# Editing a minibinder against a DUF4232 domain-containing protein

The binder covers a patch of neighboring strands, with adjoining loops and short helical turns, on a DUF4232 domain-containing protein from Acidobacteriaceae. This surface mixes acidic, basic and nonpolar side chains. None of the binders described here has been made or assayed; every structure and outcome is computed.

Target sequence: MAFVTMGLATAGTAQMPAKKLMKHPKPCPASWLSLALDPENGTFNGMSHSGTLLVLRNLGPMACTVPALPRLRFEDAHHHPLDVTRKAPVGMHPGPVMLPVVVPPNAELTSRLLWVDGDVFGDSSGSGSSASPEYLRVSLRGPVSAPANSDKNARSLRTAFHGTMYGPKGKPPEYTQTPLRRDPAWCGDRK

Starting binder, 88 residues: DNDVATYERFARILREIIRRSDDPELRARLRELLAEVERQLARARRRRRYTEEDDQAYIEARRKVKQLLRIYRELRARRGGRRRGRAA

The two are predicted to dock like this:
């Protein structure tokens, strides 16, 4: 019983749980998050495209995770999903999987959305496709989107959206979406 | 509750760039925005419930802070040549 193993057991009382090594933050409950859009006075607009920041805030008490590239659903005025497709990410760093992003309490993450806002796809044979969503729904995490008629999906957030989106004839309108990240504006001088 | 920390952070950002800015017009705009942010901070300390109006106030504040921070950085980048001589 050689103990005073204890001599260092007082050091062992530091018993620092792995929490100093960072427990895995859990996925954010929807009730902790605020979702809003910020077009920044048209900063992202071009000749035939529009854009906005998607701004996601953690108002909860603890750090939590969200998908880096959350699934979006554009909805009409009656909350029915519209057929709008995310453009395949070209030039985005791939890897088979994007890791979840940690959002600390009181912090925000942003993503940039861009879409074609004029019918550059139409010609003498007809118009390109279009959709005029009134809402944007962001899925936080889930293997499969909740059914469209389920309003109890605690794993998604909805916000108002204003824009008309265009796409090629016979194909849904497309948008691009960047991964959620800390907005570089808040990173100080080092960048 | 959590907005208290958020608006405190905005106030810190604004005070820092006020301190660093040489441009009197920008400093005046920054001080005006700082006063607005401090009003929002006081409101956040008193309110009992978070509402959709609070989301809108946050988006407005973040947009304005970000805009003035961008202007500050642009002016600073042009003035950076001042220490090294004239950038011609």
């Amino acid at each position: 019983m050689a103990f005073v193993t204890m001599g260092l057991a007082t050091a062992g009382t530091a018993q620092m749980p792995a929490k100093k090594l960072m427990k895995h933050p859990k996925p954010c409950p929807a009730s902790w998050l605020s979702l809003a859009l910020d077009p920044e006075n048209g900063t992202f607009n071009g000749m035939s495209h529009s854009g906005t920041l998607l701004v996601l805030r953690n108002l909860g008490p603890m750090a939590c995770t969200v998908p880096a590239l959350p699934r979006l659903r554009f909805e009409d005025a009656h909350h029915h999903p519209l057929d709008v497709t995310r453009k395949a990410p070209v030039g985005m760093h791939p890897g088979p999987v994007m890791l979840p992003v940690v959002v600390p309490p009181n912090a925000e993450l942003t993503s940039r959305l861009l879409w074609v806002d004029g019918d550059v796809f139409g010609d003498s044979s007809g118009s390109g496709s279009s959709a005029s969503p009134e809402y944007l729904r962001v899925s936080l995490r889930g293997p499969v989107s909740a059914p469209a008629n389920s309003d109890k999906n605690a794993r998604s957030l909805r916000t108002a959206f204003h824009g008309t989106m265009y796409g090629p004839k016979g194909k849904p309108p497309e948008y691009t979406q960047t991964p959620l990240r800390r907005d570089p504006a808040w990173c100080g001088d080092r960048k | 509750d959590n907005d208290v920390a958020t608006y405190e952070r905005f106030a810190r950002i604004l005070r820092e760039i006020i301190r660093r800015s040489d441009d009197p017009e920008l400093r005046a705009r920054l001080r005006e925005l700082l006063a607005e942010v401090e009003r929002q901070l006081a409101r956040a300390r008193r309110r009992r419930r978070y509402t959709e109006e609070d989301d809108q106030a946050y988006i407005e504040a973040r947009r304005k802070v970000k805009q003035l921070l961008r202007i500050y950085r642009e002016l600073r980048a042009r003035r950076g040549g001042r220490r090294r001589g004239r950038a011609a």

Helix 3 of the binder lies across the target's strands and reaches its Trp186, which helix 1 also touches. Each round edits the best design so far and is compared with it.

## Round 1: p.Arg9Asn and p.Lys66Arg

Binder Arg9, in helix 1, grazes target Asn106. Lys66, in helix 3, forms salt bridges with target Glu40 and Asp183 and rests against Ala185. The variant scores far below the starting design and has no reliable pose. Arginine keeps the charge, so its bulkier tip may fit poorly, although the edit at position 9 could also be responsible.

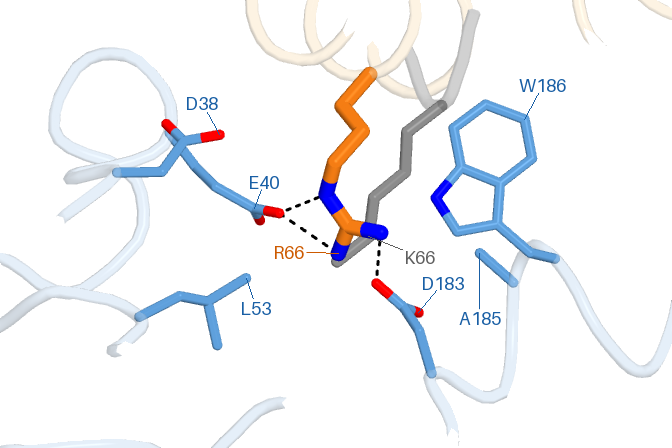
p.Lys66Arg near target Glu40, Asp183 and Trp186, with the old side chain gray, the new one orange and target residues blue. These views use one predicted model apiece and draw its polar contacts as dashes; the description keeps to bonds found in a majority of the models.

## Round 2: p.Arg9Leu and p.Arg63Asn

Binder Arg9 skims target Asn106, while Arg63, in helix 3, lies against target Asp38 and Asn41. The predicted effect is strongly negative. Asn63 hydrogen-bonds to target Asp38, but Leu9 finds no lasting partner. Binder Arg62 and Lys66 both lose contacts with target Glu40, suggesting a loosened hold on the acidic loop.

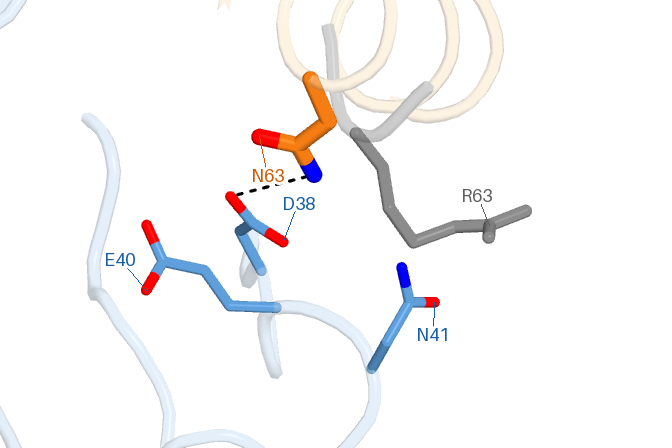
p.Arg63Asn beside target Asp38, Glu40 and Asn41.

## Round 3: p.Tyr58Val and p.Arg73Val

In helix 3, binder Tyr58 leans on target Arg57 and hydrogen-bonds to Glu108, and binder Arg73 bonds to the backbone of target Ala185. The pair is predicted to impair binding severely, leaving the placement uncertain. Valine can supply neither side-chain bond and is a mediocre helix former, which may compound the loss.

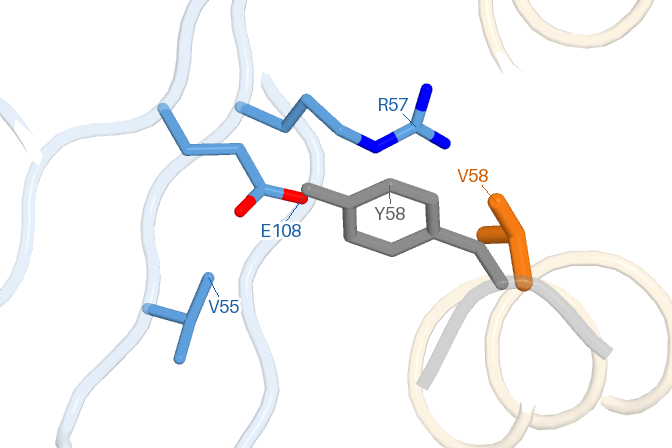
p.Tyr58Val with target Val55, Arg57 and Glu108.

## Round 4: p.Tyr50Gln and p.Lys66Asp

Binder Tyr50, in the loop before helix 3, hydrogen-bonds to target Arg57 and covers Leu59. Binder Lys66 pairs with target Glu40 and Asp183. This design ranks far lower, with no dependable binding mode. Aspartate would face two like charges, a plausible cause, and glutamine offers target Leu59 less nonpolar surface.

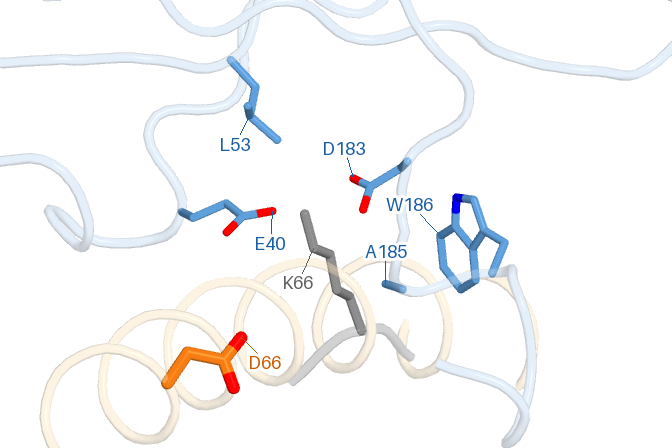
p.Lys66Asp, overlaid on the earlier pose, near target Glu40 and Asp183.

## Round 5: p.Arg9Val, p.Arg62Gly and p.Arg73Leu

Binder Arg62, in helix 3, forms salt bridges with target Asp38, Glu40, Glu108 and Asp183, and presses on Val55 and Trp186. Binder Arg9 brushes target Asn106, and Arg73 bonds to the target's Ala185 backbone. Together the edits are predicted to diminish binding greatly. No convincing complex emerges, perhaps because glycine leaves the acidic cluster without its central partner and destabilizes the helix.

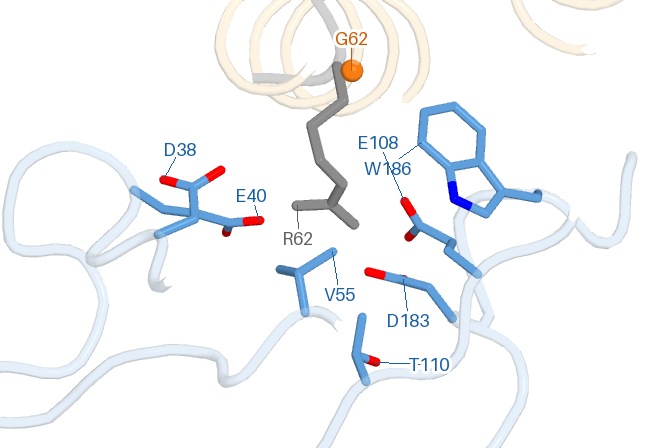
p.Arg62Gly, overlaid on the earlier pose, amid target Asp38, Glu40, Glu108 and Asp183.

## Round 6: p.Phe10Ile and p.Arg62Gln

Binder Phe10, in helix 1, packs against target Trp186, and binder Arg62 occupies the acidic cluster. The result scores well below the starting design, and its pose is unresolved. Glutamine can hydrogen-bond but cannot offset negative charge, while isoleucine lacks a ring to meet the tryptophan; either change could matter.

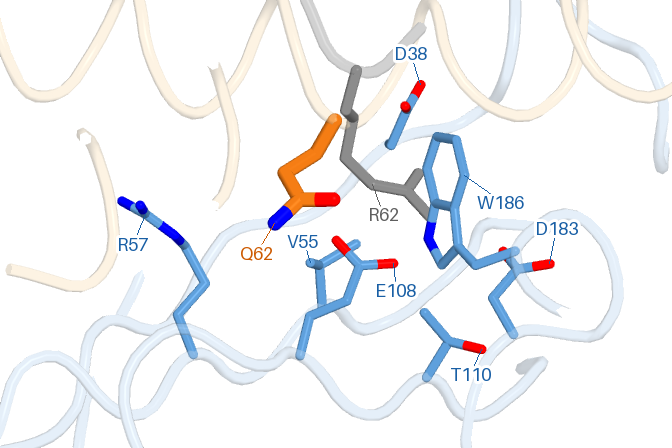
p.Arg62Gln, overlaid on the earlier pose, near target Asp38, Glu108 and Asp183.

## Round 7: p.Arg63Gln and p.Lys66Ser

Binder Arg63 contacts target Asp38 and Asn41, and binder Lys66 bridges target Glu40 and Asp183. Here the predicted effect is heavily negative, with no trustworthy placement. Serine is short and neutral, so the loss of the lysine's salt bridges is a likely contributor.

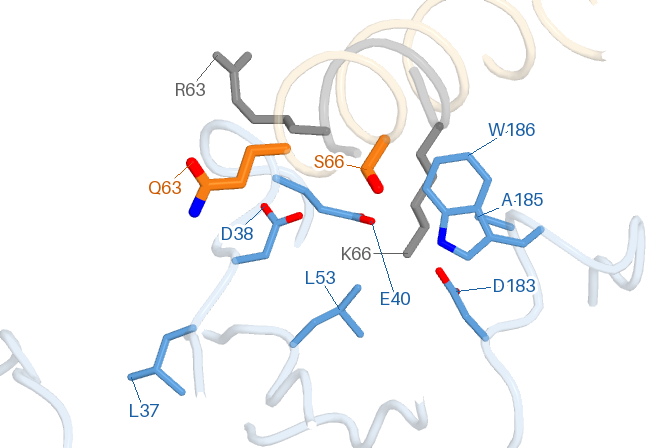
p.Lys66Ser and p.Arg63Gln near target Asp38, Glu40 and Asp183.

## Round 8: p.Ile59Val and p.Arg62Tyr

Binder Ile59, in helix 3, sits on target Ala36, Asp38 and Val55, next to the acids held by binder Arg62. The variant ranks much lower and cannot be placed with confidence. Valine may underfill the strand surface, and tyrosine puts an uncharged ring among carboxylates.

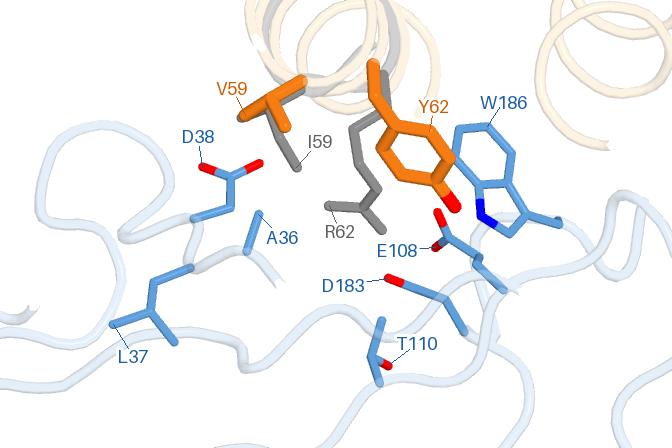
p.Arg62Tyr and p.Ile59Val, overlaid on the earlier pose, with target Ala36, Asp38 and Glu108.

## Round 9: p.Arg9Met and p.Tyr50Ala

Binder Arg9 only grazes target Asn106, whereas Tyr50 engages target Arg57 and Leu59. These edits are predicted to diminish binding. Met9 reaches target Trp186 and binder Asp55 gains a salt bridge with target Arg57, but Ala50 makes no steady contact. Binder Asn2 also loses its backbone bonds to target Leu59 and Gly60. Alanine is probably too small to support this edge.

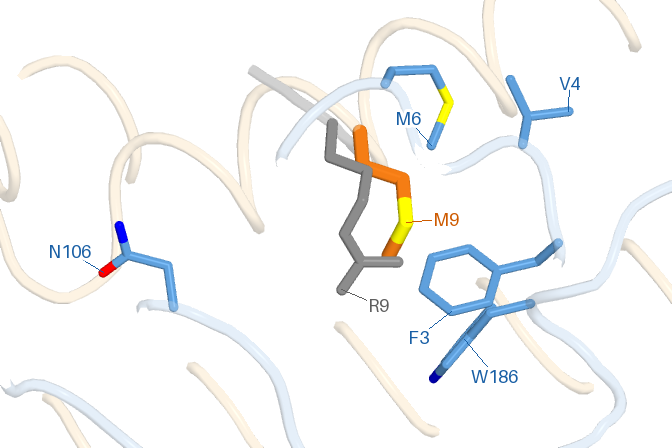
p.Arg9Met with target Asn106 and Trp186.

## Round 10: p.Tyr58Phe and p.Arg62Pro

Binder Tyr58 and Arg62 both bond to target Glu108, the arginine also holding the other clustered acids. The design scores far below the best design so far, without a credible pose. Phenylalanine lacks the bonding hydroxyl, and proline, besides removing the charge, is likely to distort helix 3.

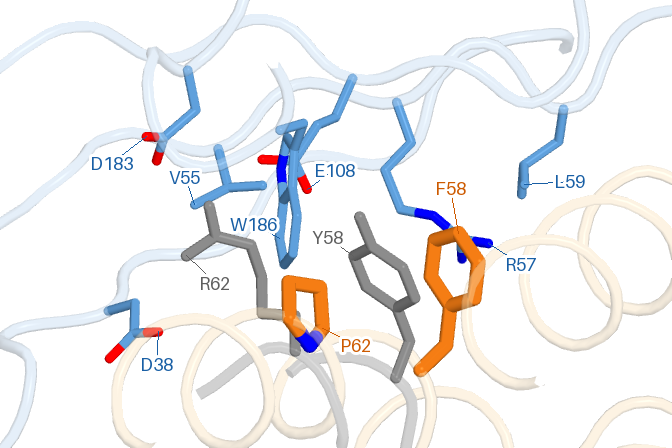
p.Arg62Pro and p.Tyr58Phe, overlaid on the earlier pose, with target Asp38, Arg57 and Glu108.

## Round 11: p.Arg9Lys and p.Arg62His

Binder Arg9 lies at the fringe, by target Asn106, and Arg62 sits among the target's acids. The combination is predicted to impair binding markedly, and the complex is poorly defined. Lysine preserves the charge at position 9, whereas histidine is shorter than arginine and usually neutral, making it the likelier culprit.

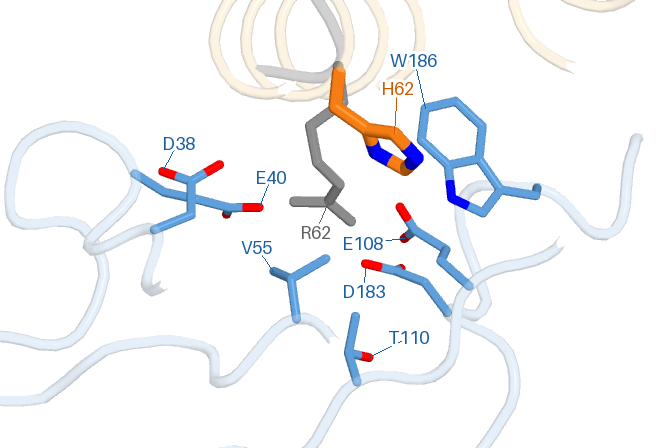
p.Arg62His, overlaid on the earlier pose, amid target Asp38, Glu40, Glu108 and Asp183.

## Round 12: p.Asn2Leu, p.Arg9Trp and p.Arg62Asn

Near the binder's N-terminus, Asn2 hydrogen-bonds to the backbone of target Leu59 and Gly60. Binder Arg9 skims target Asn106, and Arg62 pairs with the acidic cluster. The variant ranks far lower, again with no settled pose. Asparagine at 62 lacks both reach and charge, though the lost Asn2 bonds or the bulky tryptophan may contribute.

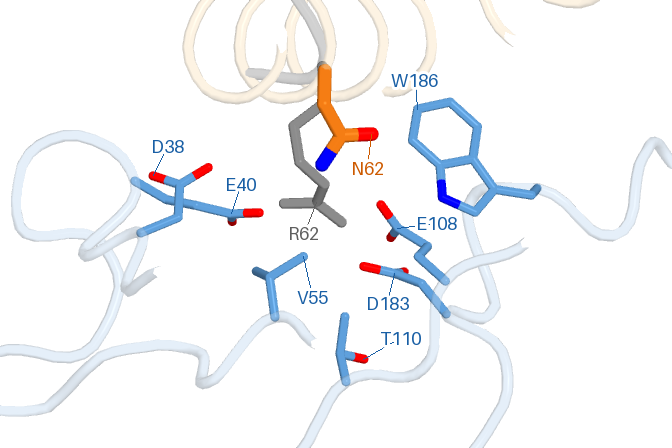
p.Arg62Asn, overlaid on the earlier pose, amid target Asp38, Glu40, Glu108 and Asp183.

## Round 13: p.Asn2Gln, p.Ile59Leu and p.Arg63Glu

Binder Asn2 holds the target backbone at Leu59 and Gly60, binder Ile59 rests on target Ala36 and Val55, and Arg63 adjoins target Asp38. The predicted effect is sharply negative, and the binder's position is uncertain. Glutamate may be repelled by target Asp38 and Glu40, while the two conservative edits could disturb the fit.

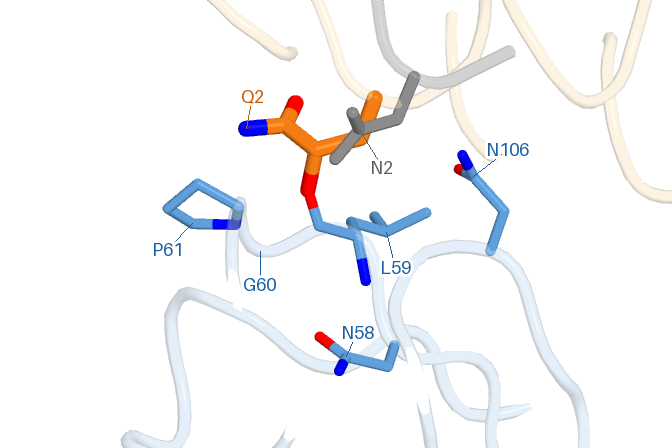
p.Asn2Gln beside target Leu59, Gly60 and Asn106.

## Round 14: p.Ala5Gly and p.Thr6Gln

In helix 1, binder Ala5 packs against target Asn106, and Thr6 just reaches target Arg57 and Asn106. The pair is predicted to boost binding and is carried forward.

Gly5 retains only a faint contact, but Gln6 lies against both target residues and hydrogen-bonds to Arg57 and the backbone of Asn106 and Ala107. Its longer amide side chain probably spans a gap that threonine leaves open, although the edits are not tried separately. Binder Asp55 and Arg73 gain salt bridges with target Arg57 and Asp189, respectively. Binder Asn2 loses some contacts, and Arg9 now approaches the like-charged target Arg182.

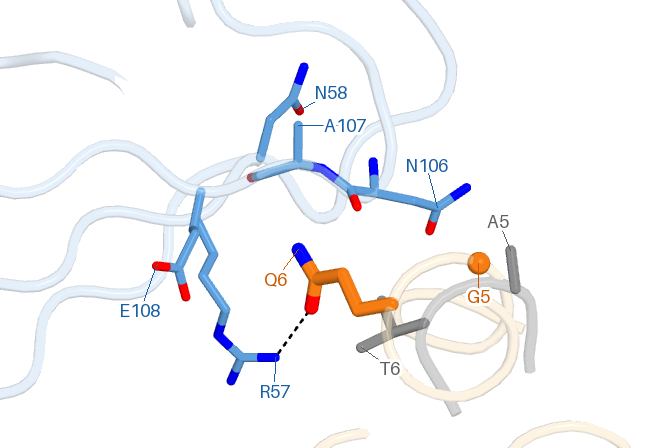
p.Thr6Gln and p.Ala5Gly with target Arg57, Asn106 and Ala107.

## Round 15: p.Asp1Leu and p.Arg9Lys

Binder Asp1 hardly touches target Asn106, and binder Arg9 sits close to target Arg182. The variant scores above the best design so far and replaces it.

Leu1 settles against target Ser31, Trp32 and Leu59, a largely nonpolar patch better suited to leucine than aspartate. Lys9 brushes target Trp186 and no longer crowds Arg182. Either change may outweigh the salt bridges lost from binder Arg63 and Arg73. The tolerance of Lys9 here also points toward His62 as the problem in round 11.

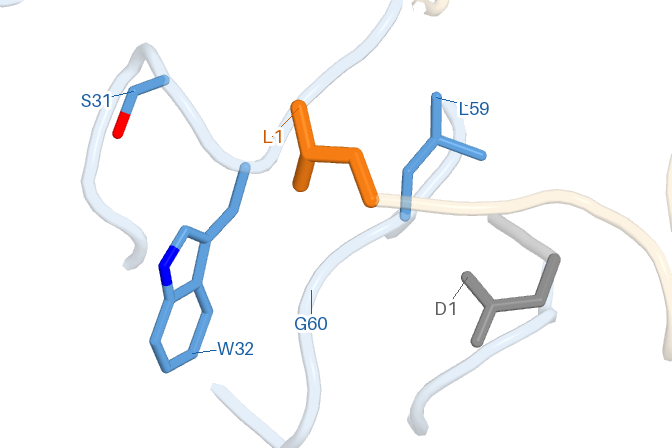
p.Asp1Leu, with the old binder overlaid on the new pose, beside target Ser31, Trp32 and Leu59.

## Round 16: p.Tyr50Val, p.Arg63Gln and p.Gln67Glu

Binder Tyr50 contacts target Arg57 and Leu59, Arg63 now rests on target Glu40 and Asn41, and Gln67, in helix 3, has no regular partner. The edits are predicted to improve binding, and all three are kept.

Val50 still covers target Leu59, suggesting that packing there matters more than the tyrosine's hydrogen bond. Gln63 hydrogen-bonds to and packs against target Asp38, while Glu67 stays out of contact. Binder Gln6 adds a backbone bond to target Asn58, and Arg73 regains target Asp189. No edit can take sole credit, but the acceptance of Gln63 casts suspicion on Ser66 in round 7.

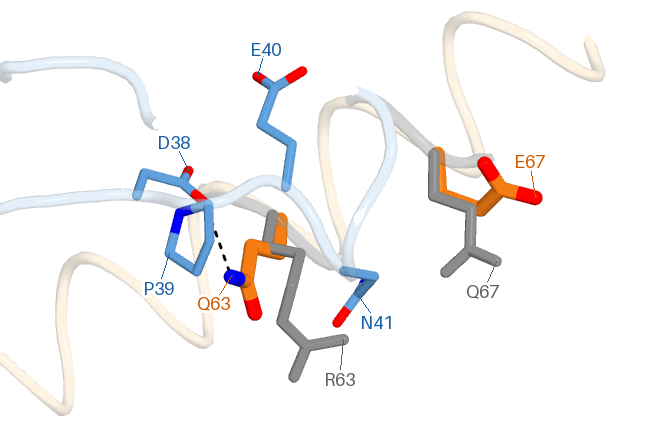
p.Arg63Gln and p.Gln67Glu near target Asp38, Glu40 and Asn41.

## Round 17: p.Val50Thr and p.Asp54Glu

Binder Val50 covers target Leu59, and Asp54, in helix 3, grazes target Arg57. This variant ranks lower and is set aside. Both new residues keep the same contacts; binder Asp3 gains packing against target Arg57, while Lys9 loses its packing against target Trp186. Threonine's hydroxyl may suit a leucine neighbor less well, but the contacts offer no clear explanation.

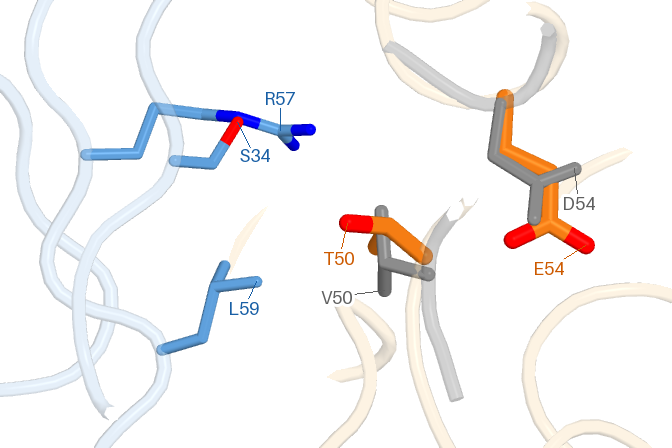
p.Val50Thr and p.Asp54Glu with target Ser34, Arg57 and Leu59.

## The resulting design

The best design overall comes from round 16. It carries p.Asp1Leu, p.Ala5Gly, p.Thr6Gln, p.Arg9Lys, p.Tyr50Val, p.Arg63Gln and p.Gln67Glu, ranks far higher than the start, and has a confidently modelled interface.

Final binder: LNDVGQYEKFARILREIIRRSDDPELRARLRELLAEVERQLARARRRRRVTEEDDQAYIEARQKVKELLRIYRELRARRGGRRRGRAA

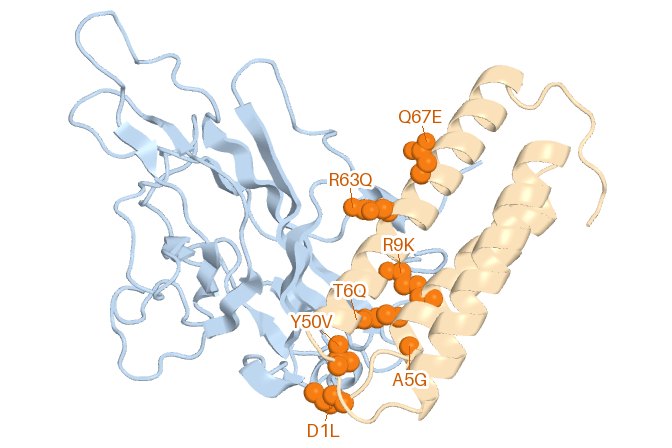
The whole final complex, with the target pale blue, the binder pale orange and side chains that differ from the start as orange spheres.

## What this target wants from a binder

The predictions favor long, positive side chains facing the target's Asp38, Glu40, Glu108 and Asp183, supplied by binder Arg62 and Lys66. Every variant altering either loses its pose, although each carries other edits too. Binder Arg73 extends this pairing to target Asp189.

Around target Trp186, the favored design packs binder Phe10, Ile13, Val65, Leu69 and the stem of Lys9. Binder Ile59 and Tyr58 cover the strands, and nonpolar Leu1 and Val50 meet target Leu59. Glutamines at binder positions 6 and 63 provide hydrogen bonds, while binder Asp3 and Asp55 balance target Arg57.

The predictions argue against replacing binder Arg62 or Lys66, placing acids at 63 or 66, putting glycine or proline in the middle of helix 3, and using a tiny or polar residue in place of Val50.